Interviewer: What surface does this nanobody cover on its target, a bacterial adenylate kinase?

Designer: It covers a patch of helices and neighbouring loops, where nonpolar side chains lie among glutamates and exposed backbone groups. Both the structures and the effects of mutations described here are computer predictions, with nothing measured.

Interviewer: The target sequence is: MDTHIQTIKTWLGTGSINIFGLPFAGKDTQGRLFANYLEGVLISGGDILRKSQSNLELQRIMAAGEIIPTSLWEEIVVPFLANPEFAQKPLILSEVGRLQGEERIVEKATLATGHPQKAVILLQLTDQEVWNRFDAAQQEGDRGERADDRRDVIQTRLDSYHHKVMPVIEHYRSNGLLIEVDGAQSRQDVTEQIITSLVARAT

The starting nanobody is: QVQLQESGGGLVQAGGSLRLSCKASGIILRFYLVTWYRQAPGKERELVALINKDDITWTVDSVKGRFTISRDNVQNTVYLEMNNLKPEDTAVYYCNAALPGTRAVYWGQGTQVTVSS

Predicted complex (target, then binder):
Amino acid sequence: MDTHIQTIKTWLGTGSINIFGLPFAGKDTQGRLFANYLEGVLISGGDILRKSQSNLELQRIMAAGEIIPTSLWEEIVVPFLANPEFAQKPLILSEVGRLQGEERIVEKATLATGHPQKAVILLQLTDQEVWNRFDAAQQEGDRGERADDRRDVIQTRLDSYHHKVMPVIEHYRSNGLLIEVDGAQSRQDVTEQIITSLVARAT
Amino acid sequence: QVQLQESGGGLVQAGGSLRLSCKASGIILRFYLVTWYRQAPGKERELVALINKDDITWTVDSVKGRFTISRDNVQNTVYLEMNNLKPEDTAVYYCNAALPGTRAVYWGQGTQVTVSS
């Protein structure tokens, strides 16, 4: 583990790894683990948007439920990634740039700011495995939201994955950046597969 | 003993031009990510333009087509060419240099740009 982590750190430098996953695949958990292991900065699309809350045009678009134009996306992503506090660290991106067209912006922004994207990890589940995990989580009772509202959210995310995220995944596959990982495994086994795959890229 | 010295600011009428310089001593700027920021009174500091060690550049949309960042490695200087200046470009402009993978991050003292209408 420690030798493998050091190998990955040397290969990664200040570069970035972007982690994608279907709902319940554990991308946030793995993102936090690898940010800790690699002494990097964990960044989500939500973090970038929250930093830009003073942008009135962005707030209007988000309130309307509209797609953020790629030019506006670039205007918020580049300054975020250029933060001098990140200069000495790798970045662990949690599904940053998941809509078609945004992947090109992320590639440009990470390269320009000294954090070139060196791998994209996809934590895979079948749709049935997503629903099985959703059902298991519901057994713990209501958490302040109706189960139907949560089911609608998950269905929307699955639909978005298949229609909007998959073209981005295919882009990364065609460029040789994609690492596919079986998300149905235990958390520890997912972590080990990610480590093994990253070591293979580093050697 | 690292220093970044900004110069080239001043008062200019709308539509005018200025060229800002960020000259370094104690480091070799061609290895650094060099970024121009600006901060208007009462506003947060914002990134305006950057140039990395591979000469990849970026400028914020509000100044795209009007501002150009470049580097002269012989002079160890990064420039911000500012054309067609507008009153909203009025700010203190700061140069930042960061060496990737290290704690080497340096700031200049800033130079005032004032654009009158």

Numbering runs sequentially along each chain, with no antibody scheme. How do the two meet?

Designer: The binder's CDR2 lies against target L111 and A112, and its W58 reaches the helix carrying E74 and E75. Framework residues also touch that helix, CDR1 meets target T113, and CDR3 runs past target A87 and Q88.

Interviewer: What does A98V do in the binder's CDR3?

Designer: It makes a better predicted binder and is kept. Alanine only grazes target A87, while valine packs against both P84 and A87. Its two extra methyl groups plausibly fill space beside these nonpolar residues. The gain comes despite binder N52 losing a hydrogen bond to the backbone of target A112.

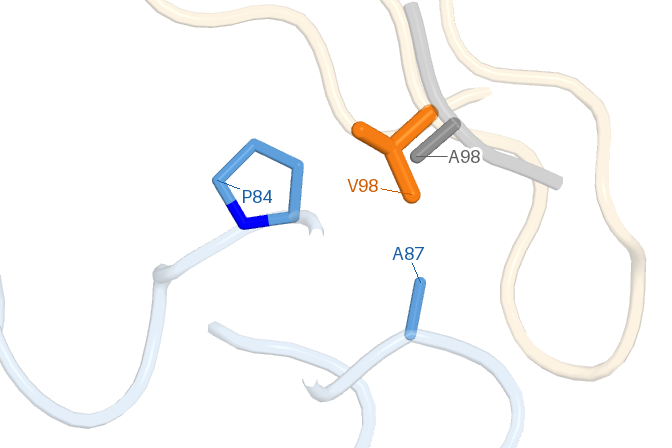
A98V beside target P84 and A87, with the old side chain gray, the new one orange and target residues blue. Throughout, dashed lines are the polar contacts of just the one model drawn; the discussion ignores those that don't recur across predictions.

Interviewer: And A104D, further along that loop?

Designer: This mutant ranks better and becomes the best design so far. Neither alanine nor aspartate makes lasting contact with the target, so the contacts don't explain the gain.

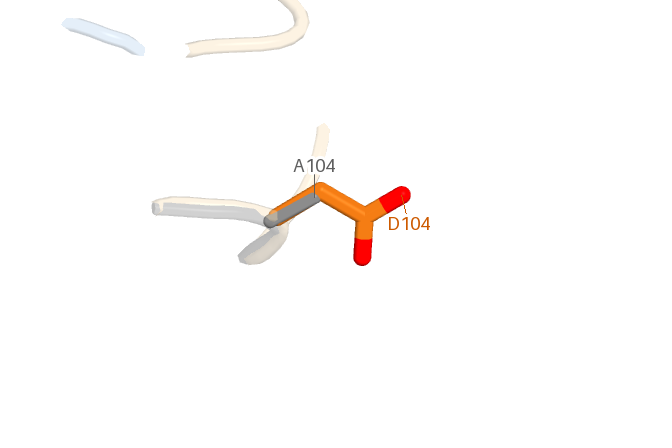
A104D, with no target residue near enough to be drawn.

Interviewer: How about R103K next door?

Designer: It is predicted to bind more tightly, so lysine is carried forward. Both side chains are positively charged and both rest against target Q88. Lysine has the smaller tip, but no new contact accounts for the difference.

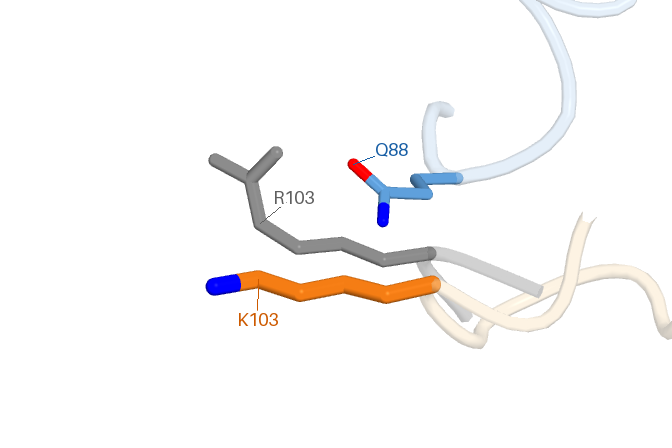
R103K beside target Q88.

Interviewer: What happens with V98N?

Designer: The mutant ranks worse, and valine stays. In this comparison valine lightly touches target P84 and A87, whereas asparagine packs on A87 alone. A polar amide is probably a poorer partner for a proline ring and a methyl group, which offer it no side-chain hydrogen bond.

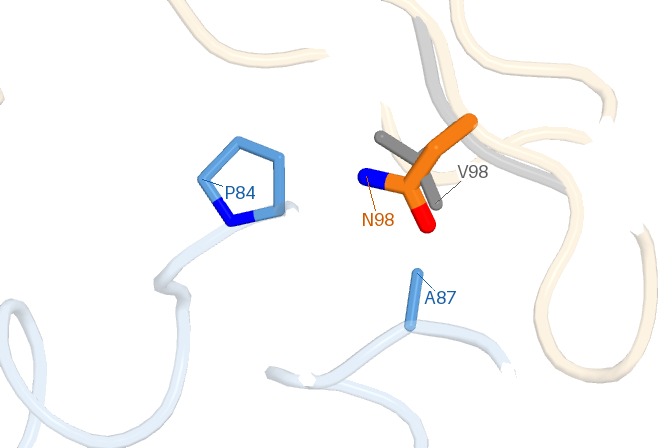
V98N beside target P84 and A87.

Interviewer: What about I56W, in CDR2?

Designer: That is a far poorer predicted binder, and it is dropped. Isoleucine fits against target L111 and A112, while the tryptophan mutant cannot be placed reliably on the target. The large, rigid ring may be too bulky for this spot, though without a dependable structure that remains an inference.

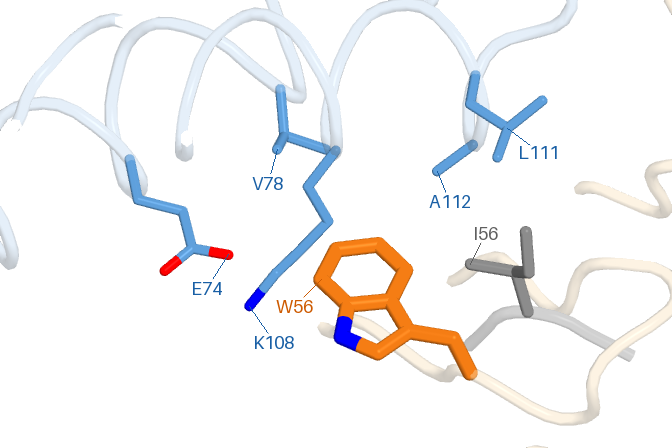
I56W with target E74, V78, K108, L111 and A112.

Interviewer: Back in CDR3, how does P100M fare?

Designer: Predicted binding is tighter, and methionine joins the best design so far. Proline only brushes target T14, A87 and G114. Methionine packs against all three and reaches H115 too, so its long, flexible, nonpolar side chain seems to fill a recess that proline leaves open. Meanwhile binder L50 takes over from N52 in packing against target A112.

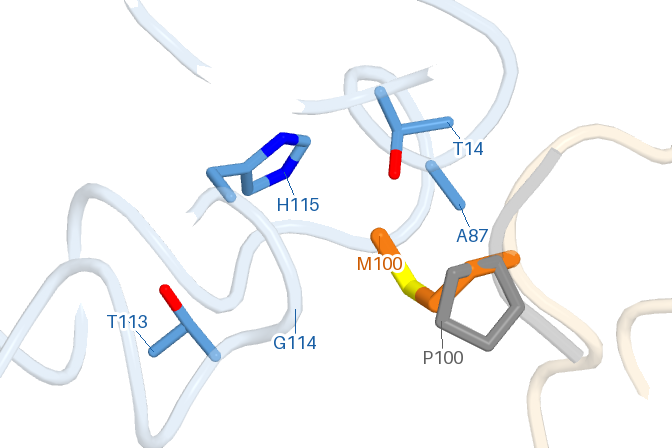
P100M among target T14, A87, T113, G114 and H115.

Interviewer: What comes of T102S?

Designer: The ranking is about the same, so threonine remains. Both residues just skim target A87 and Q88. Serine keeps the hydroxyl and gives up a methyl group that apparently contributes little.

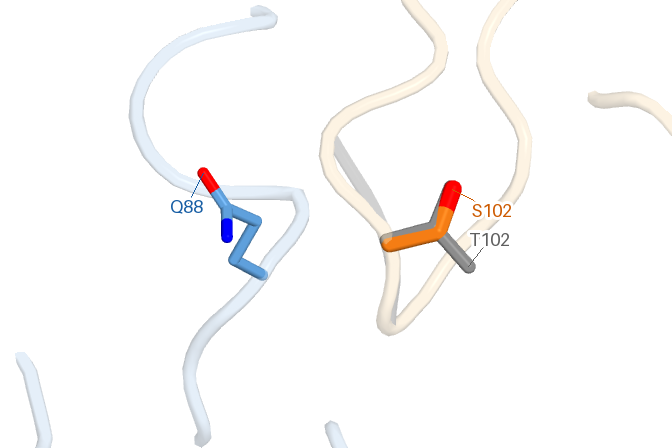
T102S near target Q88.

Interviewer: And an aromatic ring, with V105F?

Designer: It is predicted to bind about as well, and is not adopted. Binder V105 packs on target P84, and so does phenylalanine. There seems to be room for the ring, but it finds no additional partner.

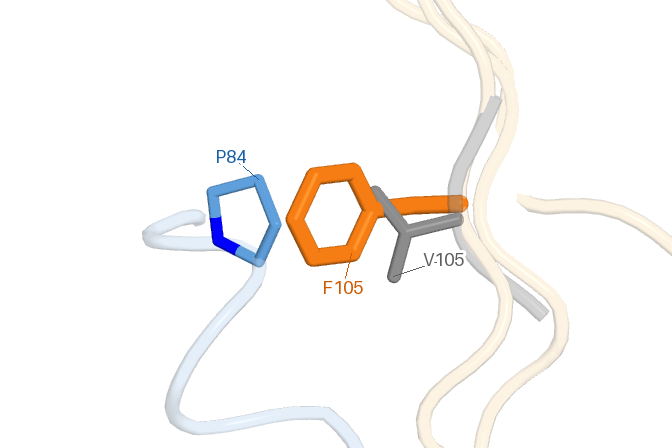
V105F beside target P84.

Interviewer: What is the effect of G101A?

Designer: The mutant is predicted to bind far more weakly, so glycine stays. Glycine makes a backbone-to-backbone hydrogen bond with target A87; alanine loses it and only grazes Q88. Its neighbours change partners too. Binder M100 forms a backbone hydrogen bond with target Q88, and K103 leaves Q88 to pack on target E85 and bond to its backbone. These new contacts don't compensate. Having no side chain, glycine probably allows a close approach or a backbone shape that even a methyl group disturbs.

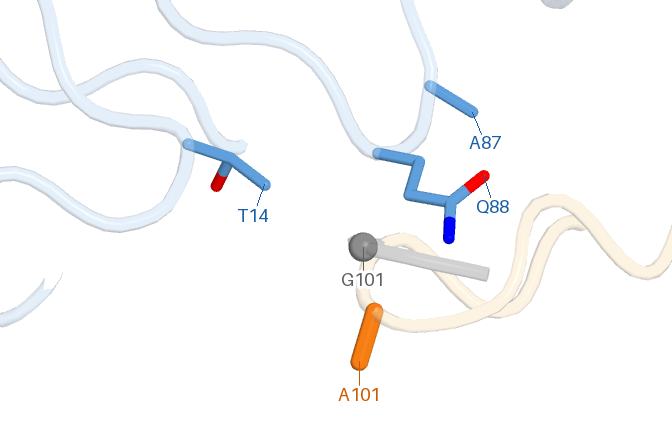
G101A with target T14, A87 and Q88.

Interviewer: How does T102L compare?

Designer: It is a poorer predicted binder and is set aside. Threonine's faint contact with target A87 disappears, and leucine merely brushes Q88. Since serine is tolerated, this position may prefer something small and polar to a greasy side chain with little to bury itself against.

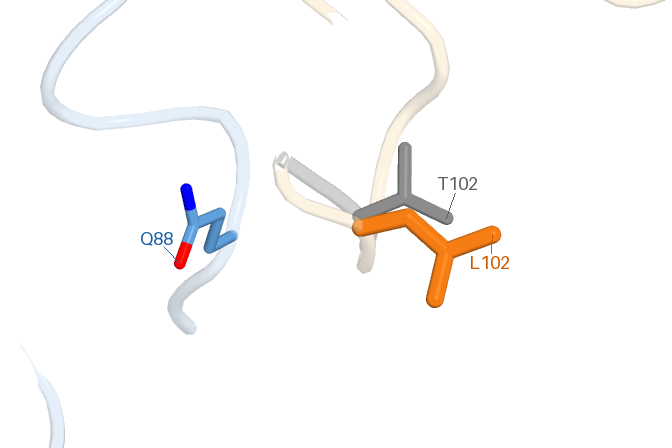
T102L near target Q88.

Interviewer: What does V98I give?

Designer: The ranking hardly moves, and valine is retained. Both pack on target P84. Taken with alanine and asparagine, this suggests that a branched nonpolar side chain suits the position, and that valine is already large enough.

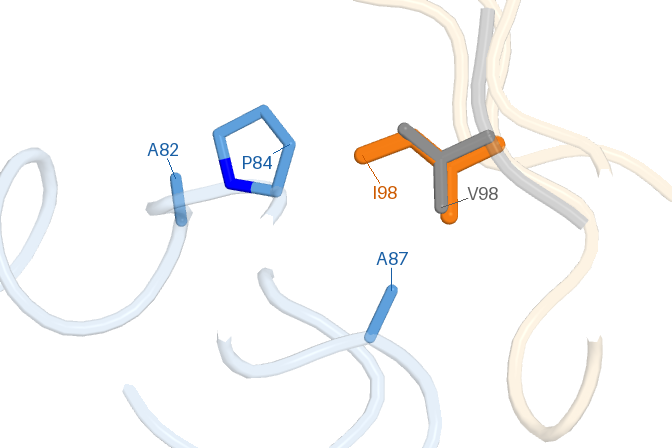
V98I with target A82, P84 and A87.

Interviewer: And removing a charge, with K103Q?

Designer: Predicted binding is essentially unchanged, so lysine stays. Glutamine lies against target Q88 just as lysine does. The contact appears to need no positive charge, which is reasonable for a neutral partner.

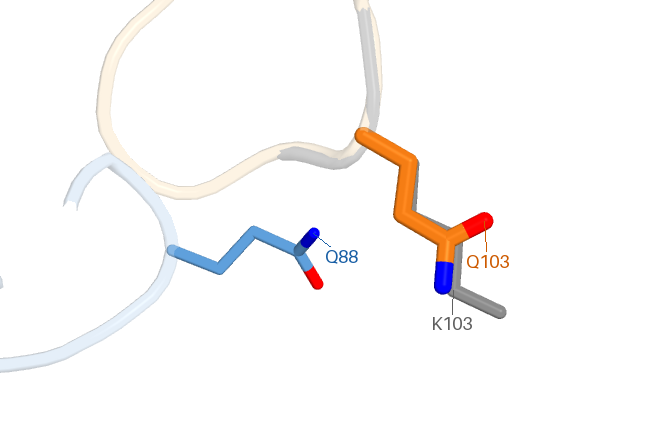
K103Q beside target Q88.

Interviewer: What about N52D, in CDR2?

Designer: It ranks far worse and is discarded. Asparagine hydrogen-bonds to the backbone of target L111, and with aspartate no trustworthy binding arrangement emerges. The two are almost the same size, so chemistry is the likely cause. Asparagine's amide can donate a hydrogen bond to a backbone carbonyl, whereas aspartate cannot, and would bring a negative charge up to that oxygen.

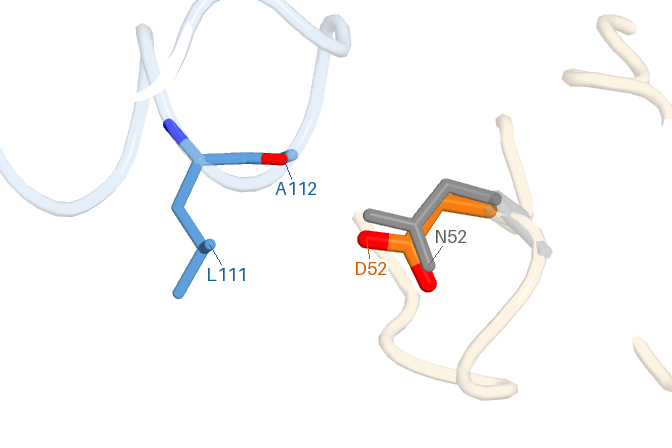
N52D laid onto the earlier design's pose, beside target L111 and A112.

Interviewer: How does V105T turn out?

Designer: This mutant ranks about level with the best design so far, which stands. Threonine has much the same shape as valine and keeps the packing on target P84. With phenylalanine also accepted, the position looks tolerant of both size and some polarity.

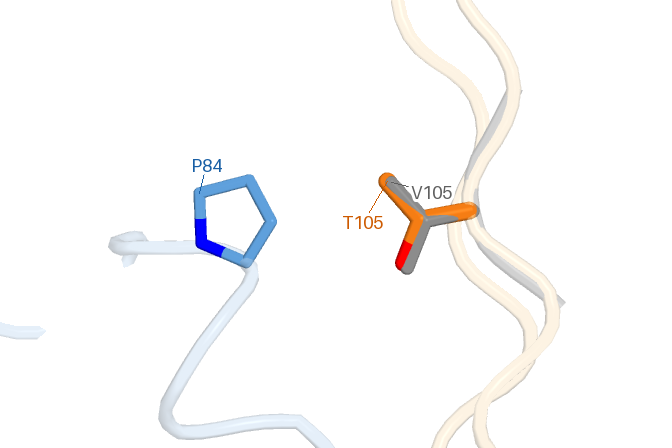
V105T beside target P84.

Interviewer: And G101D?

Designer: Predicted binding is much weaker, and glycine is kept. As with alanine, the backbone hydrogen bond to target A87 is gone, leaving a slight touch on Q88. A small neutral residue and a charged one both lose that bond, which suggests the trouble is having a side chain here at all.

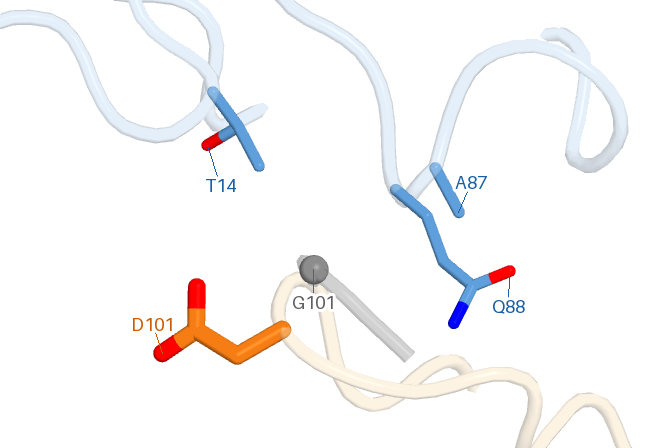
G101D with target T14, A87 and Q88.

Interviewer: What happens when K103R restores the arginine?

Designer: It ranks about the same, and lysine remains. Either one packs on target Q88. The earlier advantage of lysine doesn't reappear now that the loop carries M100, so it should not be read as a general preference.

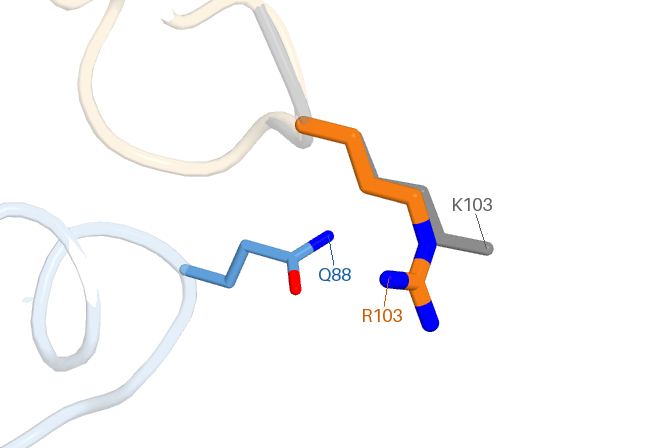
K103R beside target Q88.

Interviewer: Which design is the best overall?

Designer: It is A98V/P100M/R103K/A104D, which ranks far better than the start and has a confidently predicted interface. Its sequence is: QVQLQESGGGLVQAGGSLRLSCKASGIILRFYLVTWYRQAPGKERELVALINKDDITWTVDSVKGRFTISRDNVQNTVYLEMNNLKPEDTAVYYCNAVLMGTKDVYWGQGTQVTVSS

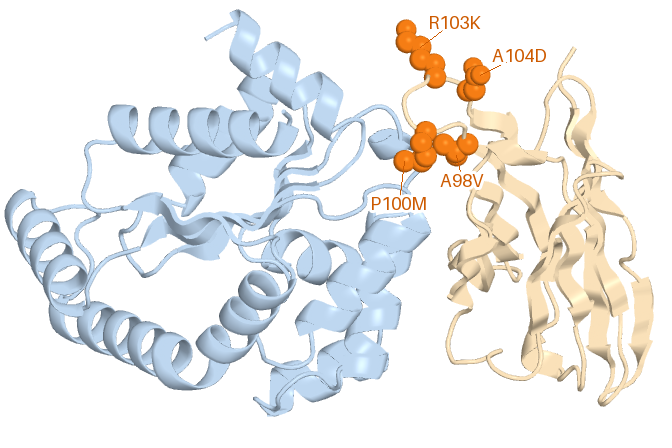
The whole final complex, with the target pale blue, the binder pale orange and side chains that differ from the start as orange spheres.

Interviewer: So what does this target want from a binder?

Designer: In CDR3, the predictions favor valine or isoleucine at 98 against target P84, and methionine at 100 reaching target T14, A87, G114 and H115. They strongly favor glycine at 101, with its backbone bond to target A87. In CDR2, they favor asparagine at 52, bonded to the backbone of target L111, and the compact isoleucine at 56 against L111 and A112.

Binder L33, L47 and L50 add nonpolar packing, and W58, V60 and D61 meet the helix around target E75, although D61 puts a like charge near that glutamate. None of these is varied, so their preferences are unknown. Binder positions 103 and 105 are forgiving, and aspartate at 104 is favored for no evident reason.

The predictions argue against a side chain at 101, a negative charge at 52, a bulky ring at 56, a polar amide at 98 and a large nonpolar residue at 102. Overall, they favor filling the nonpolar spaces beside CDR3 while preserving the hydrogen bonds to the target's backbone at A87 and L111.